The target is a PilZ domain-containing protein from Pseudomonadota, or possibly one domain of it. Its site combines a hydrophobic helical stretch with loops carrying charged and aromatic side chains.

Target sequence: MSKLRISRDSGYADRARKYTVMCEDKALGKIGNGESVEFDVPPGEKEVYLKVDWCRSNKVRINVPTEGTAQLSGGSNLRGPRIMLAIVYVLFKPHDYLWLTAKAD

The starting binder was a 123-residue nanobody: DVQLVESGGGLVQPGGSLRLSCAASGFVYGIIVEGWFRQAPGKEREFIGAILDDGGFLFYAISEKGRFTISRDNSKNTLYLQMNSLRPEDTAVYYCAKIVFSIDPELEVRFYWGQGTLVTVSS

In silico complex, binder last:
């Protein structure tokens, strides 16, 4: 059984909004602030990213092992009440609004 | 509750011009950015330009190269996009948006989108 596990950092931005977990450009489900979710996926190399509205994270290529779980962590790059920085991200850097990274064992 | 309705799309020849309108209704608190986006078939949505609610700042995507101008008529609560020197690659569905930034108690970002208006640039 091959699984993908995503943990969303308990952050300051977007507490009420869920992020969509995208795998090979298909939505697997949503993840709320501070949640961890698992999805059953075929084994092999996958491209994973988080999406919210028109914004997203960097894309991460990760190998999902046969009979194992690949783990990633993600969240928002926005911290604190920095509204002008948020505007810049939303308009000019929508693909850096969120972050996603593979977890080391 | 915020509602946005785009209009002014249609078929235009290369080199032509169109003016799009986005009529807004409803009220929302926060710092508001109003902008235009577009999405061509099979492509991701693309930022065109925006205006900050107080009218102090205009933001344009670098690639628009001065062909597009955003303006706002506050008395009519309407956002405009003037598009000149249109090219076939400008063919897309054009969307207006209100993007609301607030602190409660942490940063929140909300998008309100219109339904879109189709612009086709073809001979």
């Amino acid at each position: 059984m091959s699984k993908l596990r995503i943990s969303r950092d308990s952050g300051y931005a977007d507490r009420a909004r869920k992020y969509t977990v995208m795998c090979e450009d298909k939505a697997l489900g949503k993840i709320g602030n501070g949640e961890s979710v698992e999805f059953d996926v075929p084994p092999g190399e996958k491209e994973v990213y988080l999406k919210v509205d028109w914004c997203r994270s960097n894309k991460v290529r990760i190998n999902v092992p046969t009979e194992g779980t690949a783990q990633l962590s993600g969240g928002s790059n926005l911290r604190g009440p920095r509204i002008m920085l948020a505007i810049v991200y939303v308009l000019f850097k929508p693909h850096d609004y969120l972050w996603l990274t593979a977890k080391a064992d | 509750d915020v509602q946005l309705v785009e209009s002014g799309g249609g078929l235009v020849q290369p080199g032509g011009s169109l003016r799009l309108s986005c009529a807004a209704s409803g009220f929302v608190y926060g710092i508001i950015v109003e902008g235009w986006f577009r999405q061509a078939p099979g492509k991701e949505r693309e930022f065109i330009g925006a205006i900050l609610d107080d009218g102090g700042f205009l933001f344009y995507a670098i690639s628009e190269k001065g062909r597009f101008t955003i303006s706002r008529d506050n008395s009519k609560n309407t956002l405009y996009l003037q598009m000149n020197s249109l090219r076939p690659e400008d063919t897309a569905v054009y969307y207006c948006a209100k993007i609301v930034f607030s602190i409660d108690p942490e940063l929140e970002v909300r998008f309100y989108w219109g339904q879109g208006t189709l612009v086709t640039v073809s001979s």

Every structure and binding outcome described here was computed rather than measured. Numbering is sequential along each chain and follows no antibody scheme. Each variant was built on and compared with the reference, meaning the best design up to that point.

The first variant combined Leu107 to Thr and Phe111 to Trp in CDR3. Leu107 had packed against target Ala13, Leu78 and Ala86, and Phe111 against target Asp53, Trp54 and Val90. Next to the reference, this variant was predicted to bind far worse. It could not be placed reliably on the target, and the two substitutions' effects could not be separated.

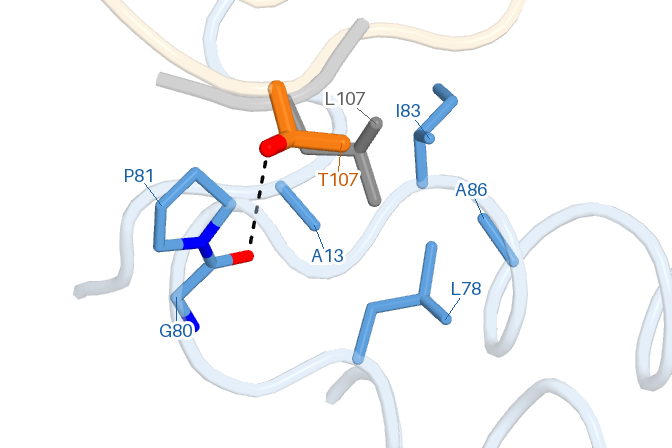
Leu107 to Thr, with the old side chain gray, the new one orange, and target residues including Ala13, Leu78 and Ala86 blue. These views use one predicted model apiece and draw its polar contacts as dashes; only those that persist from model to model count as bonds in the text.

Phe59 to Tyr changed a CDR2 residue lying against target Ile87, Leu91 and Phe92. According to the model, it decreased binding. No dependable pose emerged, so a cost for bringing a hydroxyl near this hydrophobic patch was only a possibility.

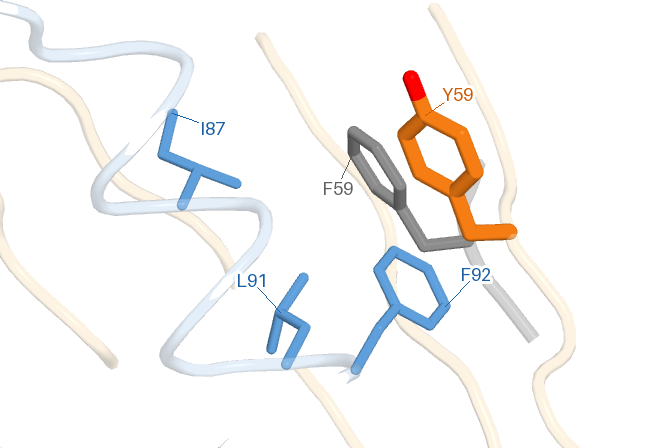
Phe59 to Tyr beside target Ile87, Leu91 and Phe92.

Glu108 to Arg came with Val109 to Ser. Glu108 had sat near the like-charged target Asp14, while the Val109 backbone hydrogen-bonded to target Arg17. Predicted affinity went down sharply, and no convincing complex formed. Arginine might have been expected to suit Asp14, but that target loop also carries Arg15 and Arg17, and the loss of valine could equally have been responsible.

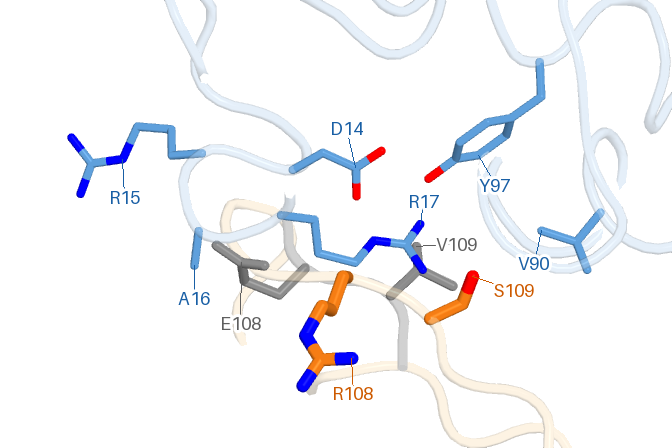
Glu108 to Arg and Val109 to Ser near target Asp14, Arg15, Arg17 and Val90.

Glu106 to Gly removed a CDR3 side chain that rested on target Tyr12 and formed a salt bridge with target Arg15. Predicted affinity rose, and this became the reference. Gly106 only grazed Tyr12, but binder Ile103 and Leu107 both gained backbone hydrogen bonds to that tyrosine, and Leu107 also packed against it. Glycine's flexibility probably let the loop settle in a way worth more than the salt bridge.

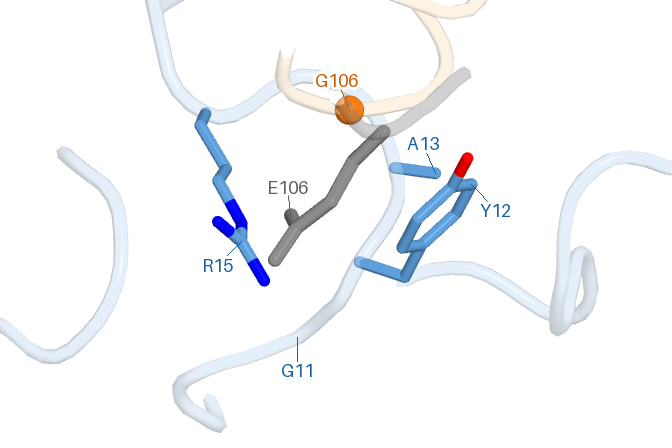
Glu106 to Gly with target Tyr12, Ala13 and Arg15.

Ser102 to Phe enlarged a CDR3 residue that had just brushed target Ile83. It was a neutral change for modelled binding and was not kept. The ring found no lasting partner, while binder Ile103 lost its hydrogen bond to target Tyr12 and binder Leu107 its contact with target Ala86.

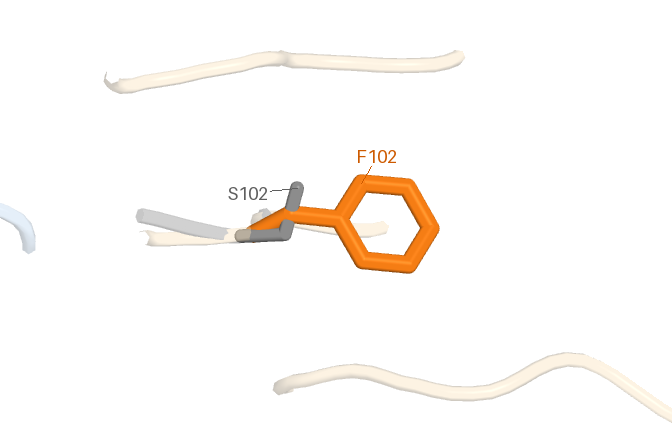
Ser102 to Phe, with no target residue close enough to draw.

Gly106 to Ser was paired with Phe111 to Met. The glycine had lightly touched target Tyr12, and the phenylalanine had rested on target Asp53, Trp54 and Val90. This variant was predicted to bind far worse than the reference and had no trustworthy pose. Serine may have restricted the loop, although the pair alone could not show which substitution mattered.

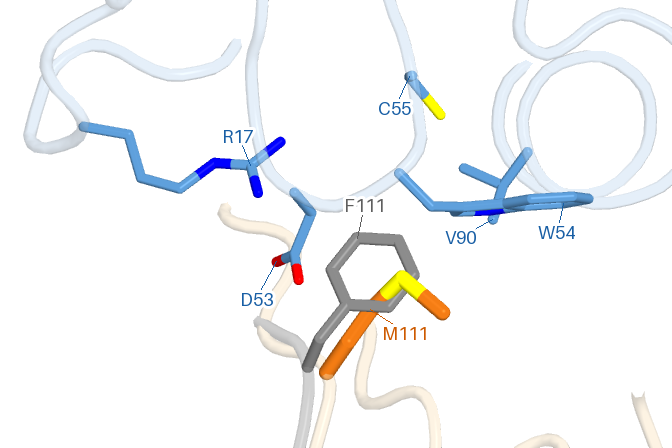
Phe111 to Met near target Asp53, Trp54 and Val90.

Phe101 to Asn replaced a CDR3 ring covering Ile83, Ala86, Ile87 and Val90 on the target helix. In the model, binding decreased. Asn101 held no steady contact, and binder Ile31, Ile99 and Ile103 lost packing against target Ile83, Val90 and Pro81, respectively. Gains elsewhere, including a salt bridge from binder Glu44 to target Arg56, did not compensate. The ring seemed to organize a larger hydrophobic cluster.

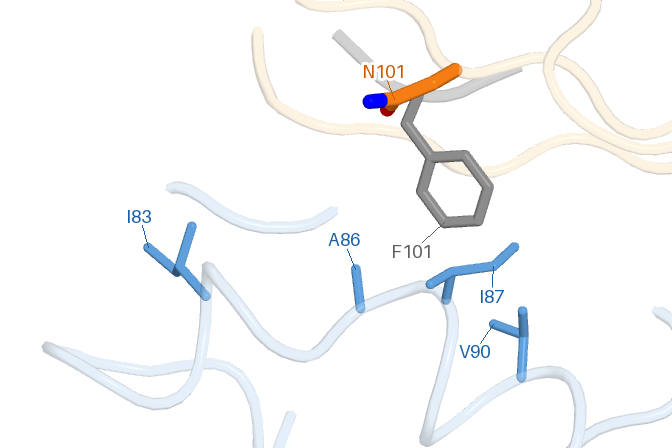
Phe101 to Asn facing target Ile83, Ala86, Ile87 and Val90.

Ser102 to Ala took the hydroxyl from the residue skimming target Ile83. Computed affinity held steady, and serine stayed. Alanine made no persistent contact, and binder Leu107 lost its backbone bond to target Tyr12 and its packing with target Ala86. With large and small replacements both tolerated, this side chain probably contributed little.

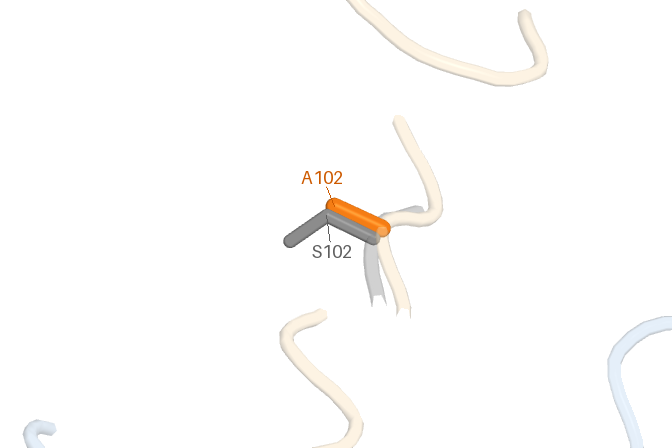
Ser102 to Ala, with no target residue within drawing range.

Phe111 to Trp was then tried alone, at the contact with target Asp53, Trp54 and Val90. Predicted affinity fell relative to the reference. There was no reliable pose to inspect, but the larger indole may have been too bulky beside the target's own tryptophan.

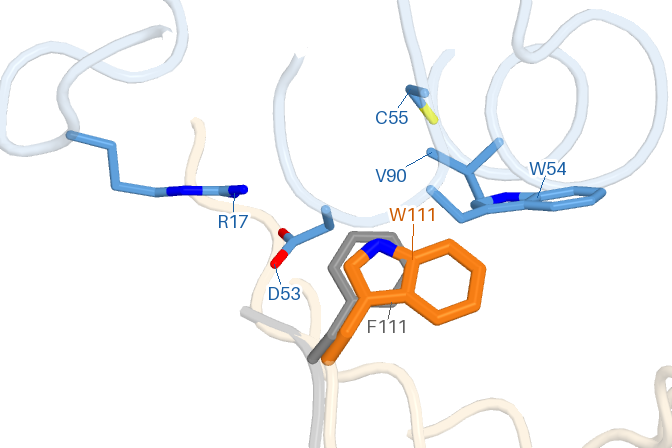
Phe111 to Trp beside target Asp53, Trp54 and Val90.

Phe101 to Tyr was combined with Glu108 to Asp. Phe101 had covered the target helix, while Glu108 in this reference touched target Asp14 and hydrogen-bonded to the backbone of target Arg15 and Ala16. The pair was a large setback for predicted binding and left the pose uncertain. A buried hydroxyl or an acid too short to reach the backbone could each explain it.

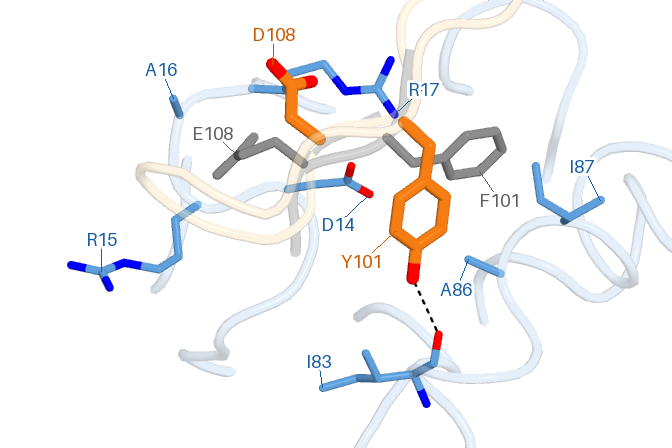
Phe101 to Tyr and Glu108 to Asp with target Asp14, Arg15, Ala16, Ile83 and Ile87.

Phe59 to Tyr returned, now on the Gly106 background, where Phe59 still met target Ile87, Leu91 and Phe92. The variant was predicted to bind about as well as the reference and was not adopted. Tyrosine kept the Leu91 and Phe92 contacts but lost Ile87, and binder Glu44 gained a salt bridge to target Arg56. The hydroxyl's cost apparently depended on the rest of the binder.

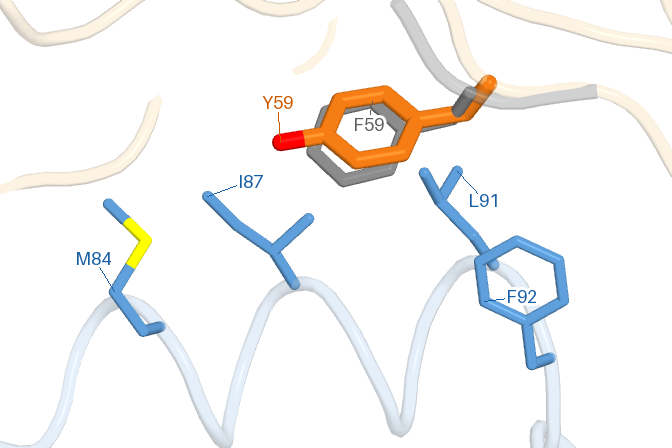
Phe59 to Tyr with target Met84, Ile87, Leu91 and Phe92.

Pro105 to Gly altered a CDR3 residue in marginal contact with target Tyr12 and Arg15. According to the model, it increased binding, and it was carried forward. The Gly105 backbone hydrogen-bonded to Arg15, although binder Ile103 lost its bond to Tyr12 and binder Leu107 its contact with target Ala86. Releasing proline's ring constraint plausibly helped the backbone fit the target loop.

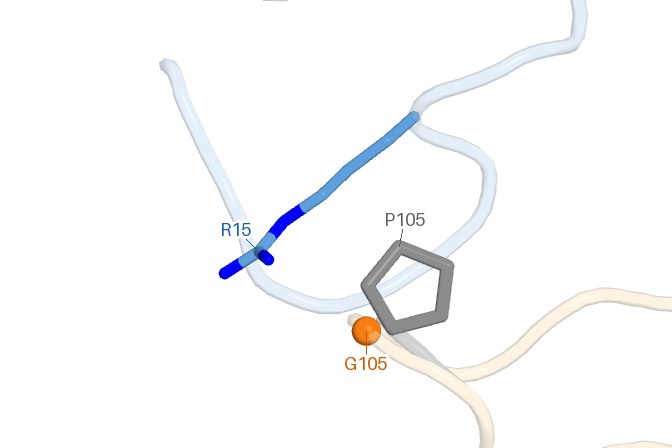
Pro105 to Gly next to target Arg15.

Phe111 to Met, this time alone, replaced the ring against target Asp53, Trp54 and Val90. Predicted affinity held steady, leaving the reference unchanged. Methionine reached the same residues, suggesting that a flexible hydrophobic chain was enough. That cast suspicion on Ser106 in the earlier pair, though the background had since changed.

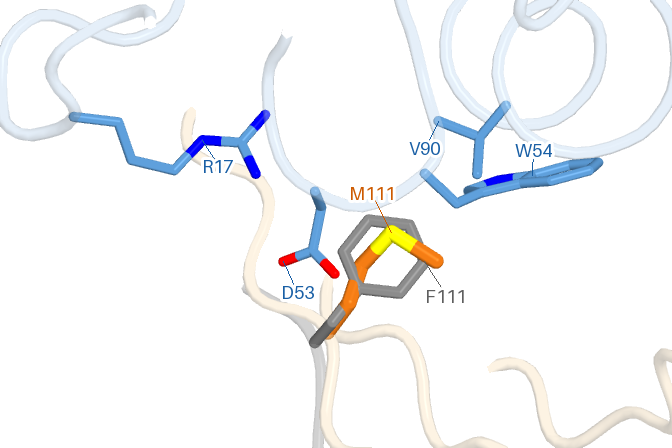
Phe111 to Met among target Arg17, Asp53, Trp54 and Val90.

Leu107 to Trp enlarged a residue that packed against target Tyr12, Ala13 and Leu78 and paired with the target backbone at Tyr12 and Asp14. Computed affinity fell steeply. The backbone bonds survived, but tryptophan exchanged Leu78 for target Ile83 and Ala86, and binder Ile103 lost its hold on target Pro81 and Ile83. The indole likely crowded out its neighbor.

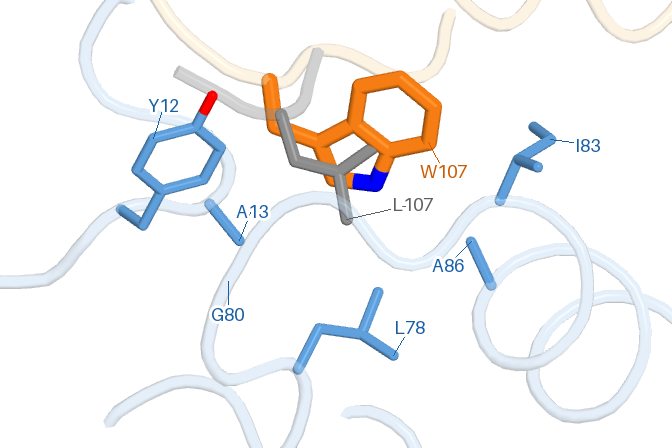
Leu107 to Trp with target Tyr12, Leu78, Ile83 and Ala86.

Arg110 to Asn was introduced with Phe111 to Met. Arg110 had no stable target contact, while Phe111 lay against target Asp53, Trp54 and Val90. Together they improved predicted binding, and both entered the reference. Met111 preserved the packing, Asn110 brushed target Arg17, and binder Glu108 gained contact with target Ala16. Since methionine alone had been neutral on the same background, the gain probably depended on Asn110, perhaps through removal of a positive charge near Arg17.

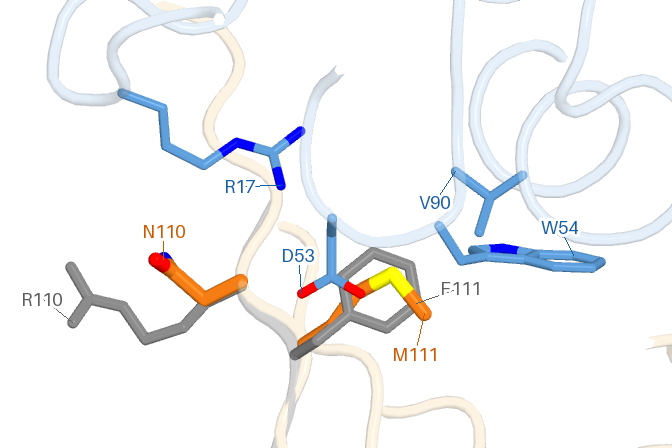
Arg110 to Asn and Phe111 to Met near target Arg17, Asp53, Trp54 and Val90.

Ile31 to Asn in CDR1 accompanied Leu107 to Ile. Ile31 had leaned on target Ile83, and Leu107 on target Tyr12, Ala13 and Leu78. This variant was predicted to bind worse than the reference. Asn31 scarcely reached Ile83, while Ile107 kept its backbone bonds but shifted its packing to target Gly80, Pro81, Arg82 and Ala86. Either the lost hydrophobic contact or the redirected side chain could have been the cause.

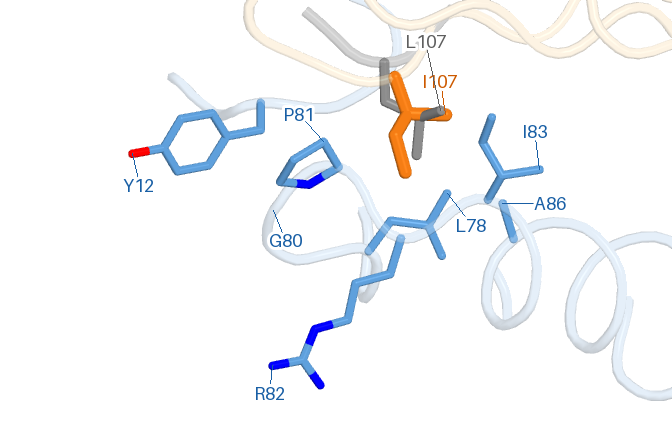
Leu107 to Ile with target Tyr12, Leu78, Gly80, Pro81, Arg82 and Ala86.

Ile103 to Leu reshaped the CDR3 side chain on target Pro81 and Ile83. The model showed binding essentially unaffected, so isoleucine remained. Leucine made the same contacts, suggesting that branching mattered little here.

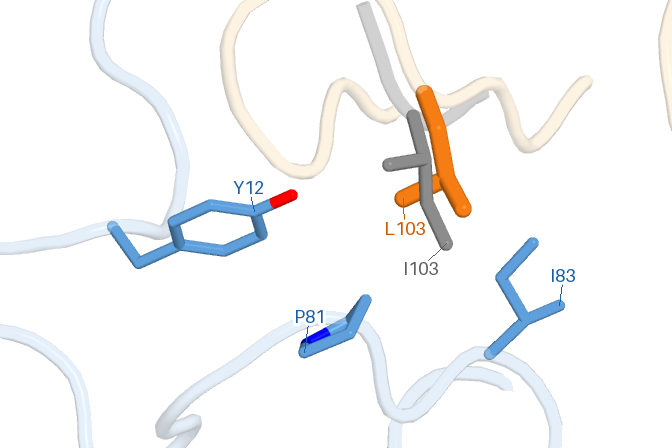
Ile103 to Leu beside target Tyr12, Pro81 and Ile83.

Val109 to Glu put an acid on the residue whose backbone hydrogen-bonded to target Arg17. Predicted affinity went down a long way, with no credible pose. Both variants that made this position polar fared badly, so valine may have occupied a sheltered spot near target Val90 and Tyr97, although its backbone contact alone did not explain the result.

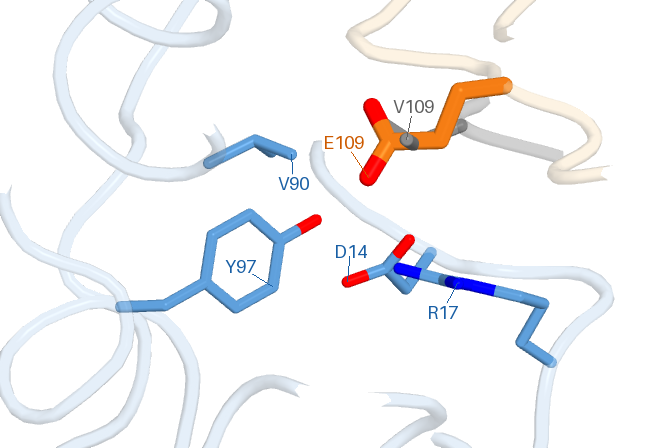
Val109 to Glu laid onto the earlier design's pose, with target Asp14, Arg17, Val90 and Tyr97.

Asp54 to Ser and Phe57 to Gln changed two binder CDR2 residues, neither in steady contact with the target. Predicted affinity rose, and both were kept. Ser54 remained out of contact and Gln57 only grazed target Met84, so the contacts did not explain the gain, and neither substitution could be credited alone.

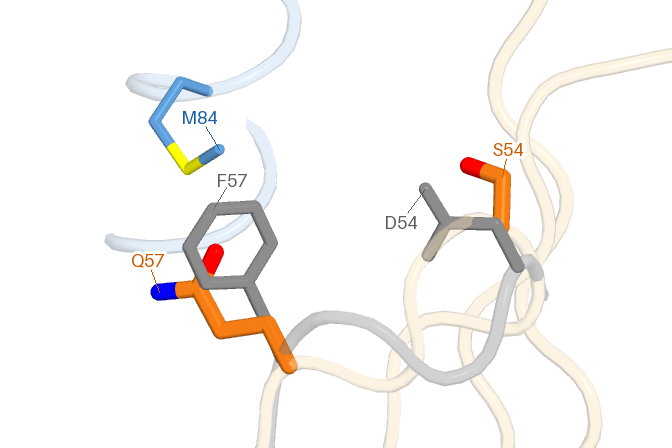
Asp54 to Ser and Phe57 to Gln with target Met84.

That last variant was the best overall, carrying Asp54 to Ser, Phe57 to Gln, Pro105 to Gly, Glu106 to Gly, Arg110 to Asn and Phe111 to Met. It was predicted to bind far better than the start, with a confidently modelled interface.

Final sequence: DVQLVESGGGLVQPGGSLRLSCAASGFVYGIIVEGWFRQAPGKEREFIGAILDSGGQLFYAISEKGRFTISRDNSKNTLYLQMNSLRPEDTAVYYCAKIVFSIDGGLEVNMYWGQGTLVTVSS

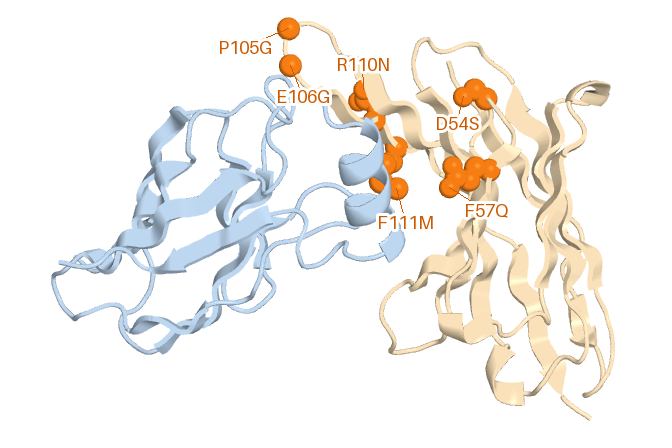
The final complex, with the target pale blue, the binder pale orange, and side chains that differ from the start as orange spheres.

Against this target, the predictions favored broad hydrophobic cover of the helix from Ile83 to Phe92. Binder Phe101 sat at its center, supported by Ile31, Val33, Phe47, Ala50, Phe59, Ile99 and either isoleucine or leucine at 103. Around target Trp54, the modelled interface used binder Phe37, Phe47 and Trp113, with phenylalanine or methionine at 111. Binder Trp113 and Glu44 added hydrogen bonds to target Asp53 and His95, respectively.

Along the target loop from Tyr12 to Arg17, the predictions favored a CDR3 able to make backbone hydrogen bonds, with glycines at 105 and 106, leucine at 107, glutamate at 108, valine at 109 and a neutral asparagine at 110, though Glu108 was never changed alone. They also preferred serine and glutamine together at binder positions 54 and 57. They disfavored tryptophan at 107 or 111, a small polar residue at 101 and an acid at 109, while tyrosine at 59 was at best neutral.